# Fitting an antibody to ribosomal protein uS8

This site on small ribosomal subunit protein uS8, from the Parcubacteria group, mixes exposed hydrocarbon with lysines, an arginine, acidic groups and serine-rich loop. An antibody has to cover the greasy parts without stripping water from charges that it cannot pair.

The target sequence: MDPIADMIVRIKNASDSKKKSVVFPHSKLKLTIADVLMKEGFIKSFSKKGKKLIKFIEVELIHTDGVPRIHGVERVSKSSKRIYQKSKDIRKVKSGMGALVLSTPKGIMTDKQARIENVGGEALFKVW

The starting Fv: VH: QVQLQESGPGLVKPSETLSLTCTVSGFPVYLLTIHWVRQAPGKGLEWLGVIDLFGKVTYNTPFTSRLTISVDTSKNQFSLKLSSVTAADTAVYYCAREWNNALQHWGQGTLVTVSS VL: EIVLTQSPDFQSVTPKEKVTITCRASQSVDKDLHWYQQKPDQSPKLLIKHASELQSGIPSRFSGSGSGTDFTLTINSLEAEDAATYYCQQSKSERWTFGQGTKLEIK

Folding the sequences together gives this model.
């Protein structure tokens, strides 16, 4: 199972169902992704939950007048085929209204930040 | 920048479990895709498997029943365990970082000898 | 499994000569074929990525070509330091494989 695909699908499904929040198992990668999504305005907040050995991430979702902030997600890189993009080849998502989330040598960041930092990376998923 | 260093027991008795670590410095392990490769003395490179940054492991087919690859983010280490070893498992073991679908950075390797 | 077969297994070569090493895949790997150099008692070193992309710090006498099933590593003017074993490796399939290696020695 692909844990990042599971994470983004859970977020999308909870958003579509107009839920206030969604919970999924913790990892440092997922926590870093949640921080990027918050800073880019796709989620309202996130926090670590749970006990010492069993940890979760709770993500607070955004709805404005019943309309979810997150309209879609698309997984790019998969364990069966990892997709890497050079800085020069990174393109805007939904004419700049969405984001491509990448793992780069300088950390997890969006397409906008990767172009500013002039780095390429593994293209994880798109969100819009 | 990223540095990889394998360590292990040097000598393992037949039928026992070989355990290795790959210690990473200069970069967090949860952002790395790491492969394990071994090389028997005087022989070629043999791919053992990969752990991607999602935590999924893919093993080379002959090793699926004996091989375990894992990551410990708190220790910034990757681990390899190979059970039920024989003399055929004597090799230099490498961890190597994937970047753009190739093995860009390699550790120095660690020799493991399986002998009574 | 994608099998990579290198030719030759071994070659004794004279400095300044052109050396050609081939790698043949059992099925198409597109350009997902990479070349490594390994000197005695050292870790492998990536030379060429994606059939023809020369890596930073690798001398320009090295070049690679090919696509699909037939690939070539070329050393245009061999130097003594190029005595090593060379491996091709494919990343097309989920399970990676290496060629058996080609050992170059200096006459």
């Amino acid at each position: 199972m692909d844990p990042i695909a599971d994470m983004i699908v859970r977020i999308k499904n909870a958003s579509d169902s107009k839920k206030k929040s969604v919970v999924f198992p913790h990892s440092k990668l997922k926590l870093t992704i949640a921080d990027v999504l918050m800073k880019e305005g796709f989620i309202k907040s996130f926090s670590k939950k749970g006990k010492k050995l069993i940890k979760f991430i709770e993500v607070e979702l955004i709805h404005t007048d019943g309309v979810p902030r997150i309209h879609g997600v698309e997984r790019v890189s998969k364990s069966s085929k990892r997709i890497y993009q050079k800085s020069k080849d990174i393109r805007k998502v939904k004419s700049g209204m969405g984001a491509l989330v990448l793992s780069t040598p300088k950390g997890i960041m969006t397409d906008k930040q990767a172009r500013i930092e002039n780095v390429g990376g593994e293209a994880l998923f798109k969100v819009w | 920048q990223v540095q990889l260093q394998e360590s292990g027991p040097g000598l393992v008795k037949p039928s026992e479990t070989l355990s290795l670590t790959c210690t990473v410095s200069g970069f967090p392990v949860y952002l790395l895709t790491i492969h394990w490769v071994r090389q028997a003395p005087g022989k070629g490179l043999e791919w053992l498997g990969v752990i991607d940054l999602f935590g999924k492991v893919t093993y080379n087919t002959p090793f699926t029943s004996r091989l375990t690859i894992s990551v410990d983010t708190s220790k910034n280490q990757f681990s390899l365990k190979l059970s039920s070893v024989t003399a055929a498992d004597t090799a230099v073991y490498y961890c190597a970082r994937e970047w753009n679908n190739a093995l860009q950075h390699w550790g120095q390797g660690t020799l493991v000898t399986v002998s009574s | 499994e994608i099998v990579l077969t290198q030719s030759p297994d071994f070659q004794s070569v004279t400095p300044k000569e052109k050396v050609t090493i081939t790698c043949r895949a059992s099925q198409s790997v597109d350009k997902d074929l990479h070349w490594y150099q390994q000197k005695p008692d050292q870790s492998p070193k990536l030379l060429i990525k994606h059939a023809s992309e020369l890596q930073s710090g690798i001398p320009s006498r090295f070049s690679g070509s090919g696509s699909g099933t037939d690939f070539t590593l070329t050393i245009n003017s061999l130097e003594a330091e190029d005595a090593a074993t060379y491996y091709c490796q494919q990343s097309k399939s989920e399970r990676w494989t290496f060629g058996q290696g080609t050992k170059l020695e200096i006459k």

Every structure and binding outcome here comes from a predictive model, and none is measured. Residues are numbered sequentially along each chain, not by an antibody scheme. Each design mutates the parent sequence, meaning the best one so far.

## 1. Heavy-chain L31→I

L31→I yields a binder predicted to grip the target less firmly than the parent sequence does. In CDR-H1, leucine rests against target I108. Isoleucine keeps that contact and adds a backbone hydrogen bond to target S103, but heavy-chain F54 loses its packing on target L124, as does heavy-chain N100 on target Y84. Branching closer to the backbone may shift how the antibody sits, so leucine stays.

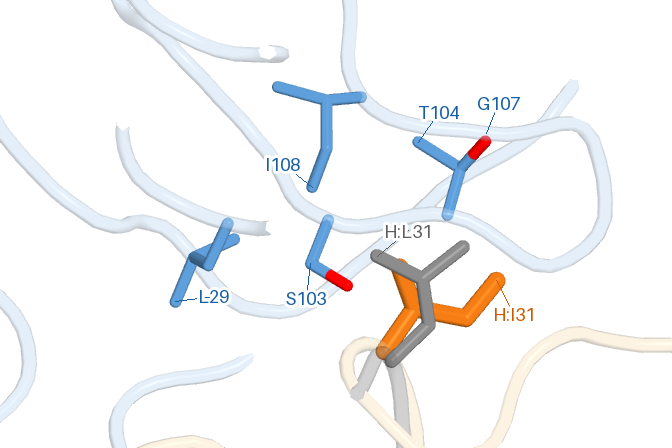
Heavy-chain L31→I, with the old side chain in gray, the new one in orange, and target residues including S103 and I108 in blue. Each close-up shows one of several predicted models, with close polar atoms joined by dashes; a bond that most other predictions lack is treated as absent in the text.

## 2. Heavy-chain Y30→T

Predicted affinity for the Y30→T variant goes down sharply. This CDR-H1 tyrosine lies against K28 and L29 on a target helix, and with threonine the model cannot place the antibody reliably. Threonine is probably too short to replace a ring that covers both a leucine and a lysine's hydrocarbon stem.

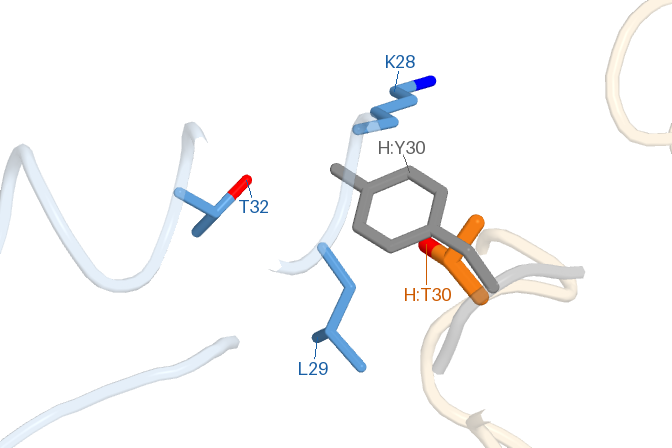
Heavy-chain Y30→T beside target K28, L29 and T32.

## 3. Heavy-chain V50→Q

For V50→Q, the model expects binding to fall steeply. The CDR-H2 valine only grazes target R82, yet the variant has no dependable bound arrangement. So slight a contact does not explain the loss, though a longer, polar side chain could disturb the antibody's own packing.

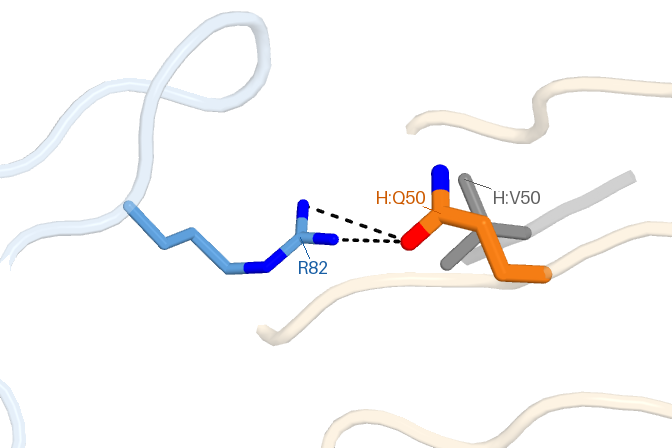
Heavy-chain V50→Q near target R82.

## 4. Heavy-chain L53→M

L53→M gives a much looser modelled grip than the parent sequence has. This CDR-H2 leucine sits at the edge of contact with target L29, S103, E122 and L124, and with methionine no convincing complex emerges. Both side chains are hydrophobic, which suggests that leucine's compact, branched shape matters.

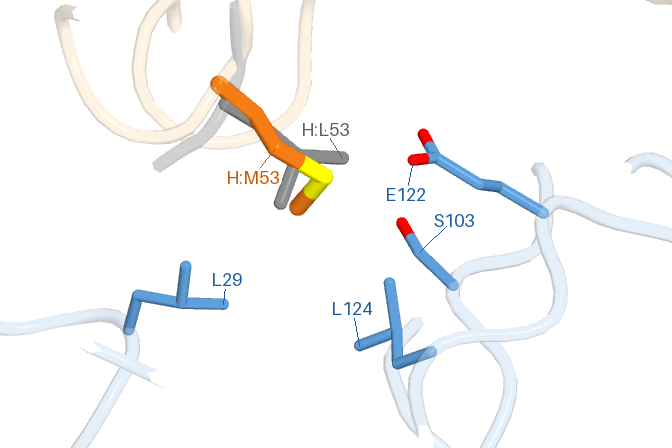
Heavy-chain L53→M among target L29, S103, E122 and L124.

## 5. Heavy-chain L53→K

Predicted affinity drops a long way with L53→K. Lysine could in principle pair with target E122, but the model settles on no binding mode that would show it. A flexible, charged chain is probably a poor substitute for leucine beside target L29 and L124.

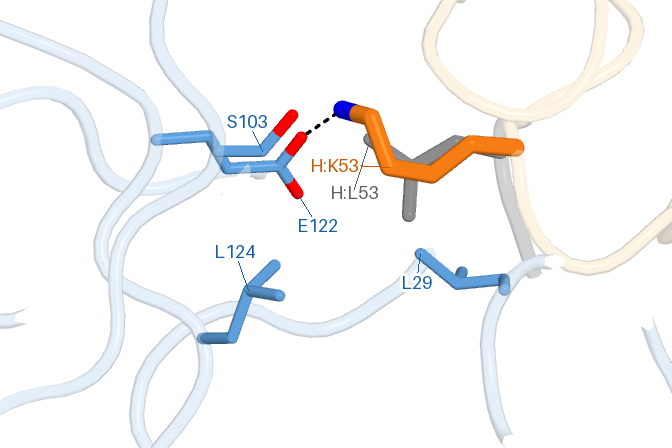
Heavy-chain L53→K with target E122, L29 and L124 nearby.

## 6. Heavy-chain L31→A

For L31→A, binding is expected to fall heavily. Leucine reaches target I108, whereas the alanine variant cannot be positioned with confidence. Taken with the isoleucine result, this suggests that the position needs both leucine's bulk and its particular branching.

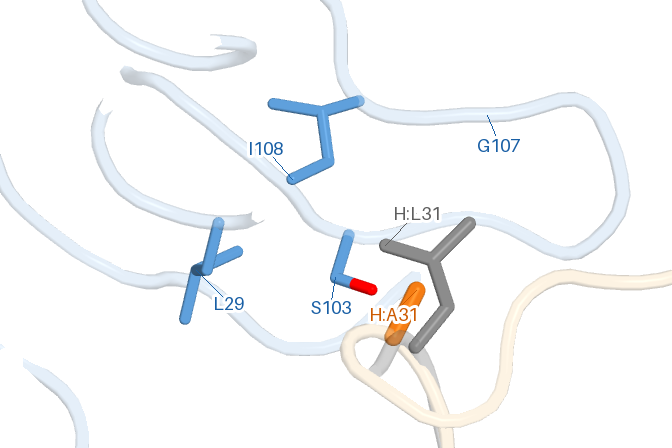
Heavy-chain L31→A opposite target L29, S103, G107 and I108.

## 7. Heavy-chain N100→M

N100→M yields a binder predicted to hold the target more firmly than the parent sequence does. In CDR-H3, asparagine leans on target Y84, and methionine keeps that contact while extending to target K86. Its long, nonpolar side chain plausibly suits both the aromatic ring and the lysine's methylenes. This design becomes the parent sequence.

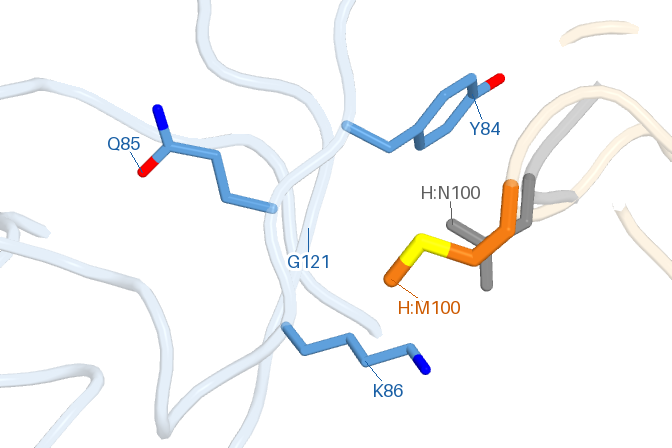
Heavy-chain N100→M alongside target Y84, Q85 and K86.

## 8. Heavy-chain L53→D

Computed affinity for the L53→D variant goes far down. The parent's leucine still only brushes the target, but with aspartate the placement of the antibody becomes uncertain. Besides giving up leucine's shape, the mutation would put a carboxylate near target E122 and the hydrophobic L29 and L124, which is likely to be costly.

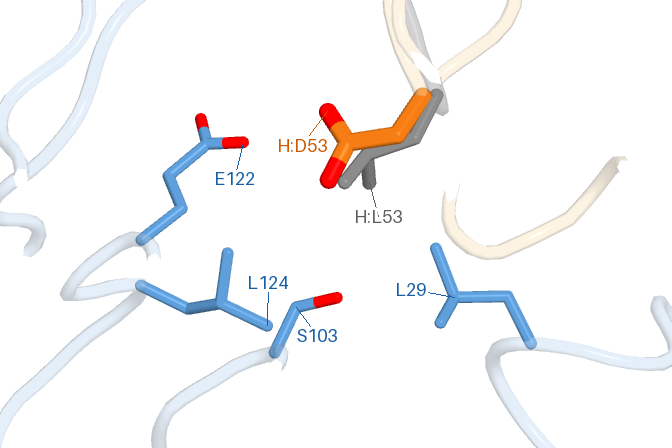
Heavy-chain L53→D laid onto the parent's pose, with target L29, S103, E122 and L124.

## 9. Heavy-chain F27→Y and M100→L

For F27→Y with M100→L, the model expects a large fall in binding. In CDR-H1, tyrosine preserves phenylalanine's packing on target P105 and adds hydrogen bonds to the backbone of target T104 and P105. Heavy-chain F54 also picks up target P3. In CDR-H3, leucine retains target Y84 but no longer reaches K86.

The shorter reach may be responsible, or the cost of burying a hydroxyl, but the two mutations cannot be separated here. Neither is kept.

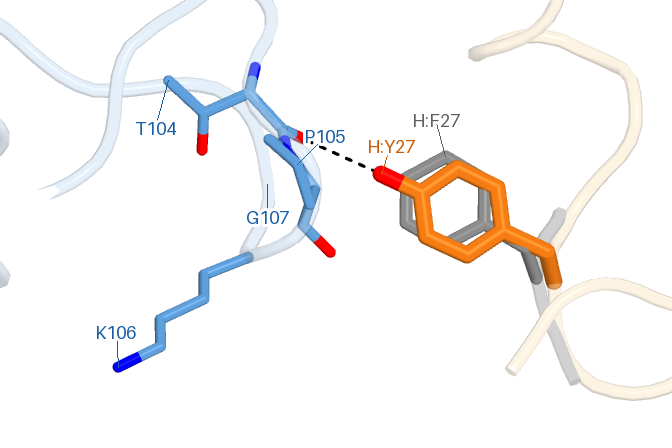
Heavy-chain F27→Y against the target segment from T104 to G107.

## 10. Heavy-chain F54→R

F54→R produces a firmer predicted grip than that of the parent sequence. The CDR-H2 phenylalanine lies on target I4, L29 and L124. Arginine keeps I4, packs against target P3, S77 and K78, and forms salt bridges with target D2 and E122. It also hydrogen-bonds to the side chain and backbone of target S77, while heavy-chain framework residue T73 comes to rest on target K28.

The likely advantage is that the guanidinium satisfies polar groups that a phenyl ring cannot, while the stem still supplies packing. R54 joins M100 in the parent sequence.

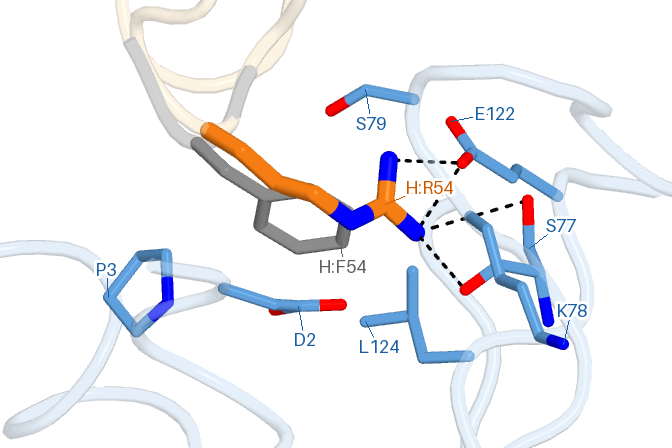
Heavy-chain F54→R amid target D2, P3, S77, K78 and E122.

## 11. Heavy-chain Y30→H

Predicted affinity for Y30→H goes down substantially. Histidine holds on to target K28 but loses L29, and heavy-chain T73 comes away from target K28. As with threonine, a smaller side chain seems unable to span this stretch of helix, even when it is aromatic. Tyrosine stays.

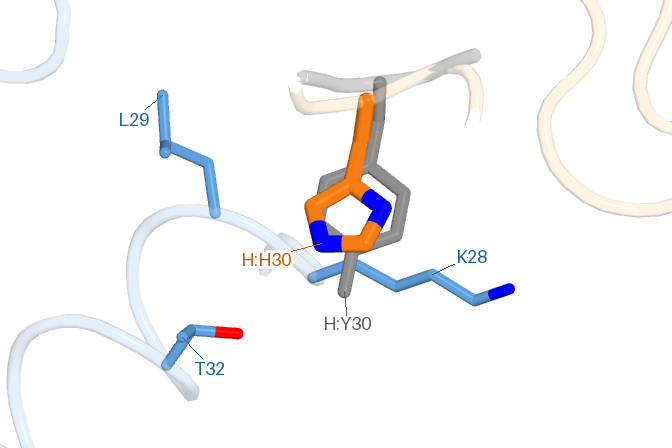
Heavy-chain Y30→H next to target K28, L29 and T32.

## 12. Heavy-chain L53→F and N101→F

With L53→F and N101→F together, the model expects binding to fall sharply. In the parent, heavy-chain L53 contacts target L29, while N101 in CDR-H3 hydrogen-bonds to the backbone of target R82 and rests on target Y84. The variant gives no trustworthy complex. Phenylalanine might crowd the first position and cannot make a side-chain hydrogen bond at the second, so either mutation could be responsible. Both are dropped.

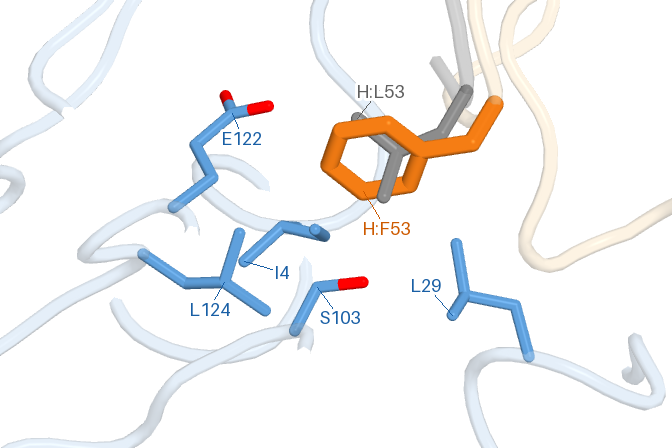
Heavy-chain L53→F near target I4, L29, E122 and L124.

## 13. Heavy-chain K56→L and Q104→A

K56→L with Q104→A yields a binder expected to grip more firmly than the parent sequence. The CDR-H2 lysine packs only on target S79, whereas leucine also covers target M1 and D2. Nearby, heavy-chain L53 gains contact with target L124. Position 104 in CDR-H3 has no persistent target contact as either glutamine or alanine.

The new packing points toward the leucine, but an indirect effect of the alanine cannot be excluded. Both mutations pass into the parent sequence.

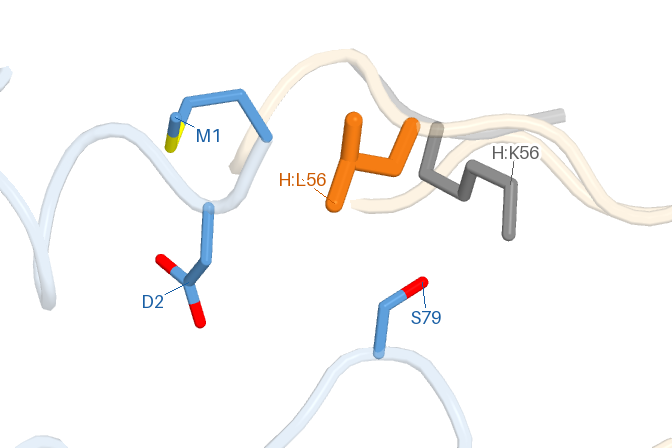
Heavy-chain K56→L beside target M1, D2 and S79.

## 14. Heavy-chain L53→Y and light-chain K92→Y

Predicted affinity goes down steeply for heavy-chain L53→Y with light-chain K92→Y. The heavy-chain tyrosine keeps target L29 but trades L124 for I4. Its neighbours suffer: heavy-chain D52 loses its hydrogen bond and packing with target S79, and heavy-chain R54 loses a hydrogen bond to target S77. In CDR-L3, lysine and tyrosine alike only skim target K81.

A bulky ring displacing CDR-H2 would fit these losses, although the light-chain mutation is not tested alone. Neither is carried forward.

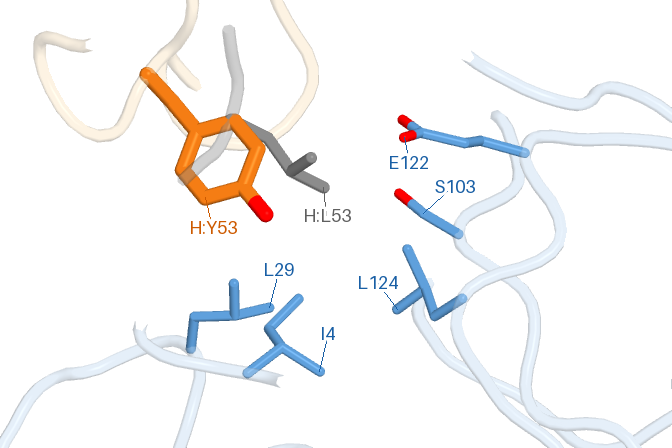
Heavy-chain L53→Y among target I4, L29, S103 and L124.

## What the target asks of a binder

The best design carries heavy-chain F54→R, K56→L, N100→M and Q104→A. It is predicted to bind far better than the starting Fv, and its interface is modelled with confidence.

Its sequence: VH: QVQLQESGPGLVKPSETLSLTCTVSGFPVYLLTIHWVRQAPGKGLEWLGVIDLRGLVTYNTPFTSRLTISVDTSKNQFSLKLSSVTAADTAVYYCAREWMNALAHWGQGTLVTVSS VL: EIVLTQSPDFQSVTPKEKVTITCRASQSVDKDLHWYQQKPDQSPKLLIKHASELQSGIPSRFSGSGSGTDFTLTINSLEAEDAATYYCQQSKSERWTFGQGTKLEIK

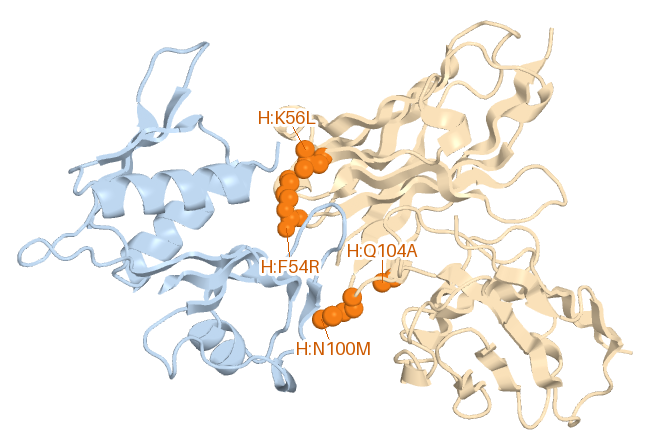
The whole final complex, with the target in pale blue, the binder in pale orange and the mutated side chains as orange spheres.

The predictions favor an interface carried mainly by the heavy chain. In CDR-H1 they favor large side chains with broad nonpolar faces: F27 on target P105, Y30 across target K28 and L29, and L31 on target I108. CDR-H2 does best with leucine at 53, beside target L29 and L124, and arginine at 54 to bridge target D2 and E122. These are flanked by heavy-chain D52, bonded to target S79, and heavy-chain L56, against the target's N terminus.

In CDR-H3, the favored design pairs E98 with target R82 and gathers W99, N101 and a long, flexible M100 around target Y84. Light-chain D32 and E53 supply acidic partners for target K81 and K86, respectively.

The predictions argue against shrinking heavy-chain Y30, shortening or rebranching L31, putting glutamine at V50, or giving L53 a flexible or charged replacement. Aromatics at heavy-chain 53 also fare badly, though they appear only alongside other mutations. Lightly contacting residues are therefore not necessarily free to change, and extra hydrogen bonds do not assure better predicted binding when packing is lost elsewhere.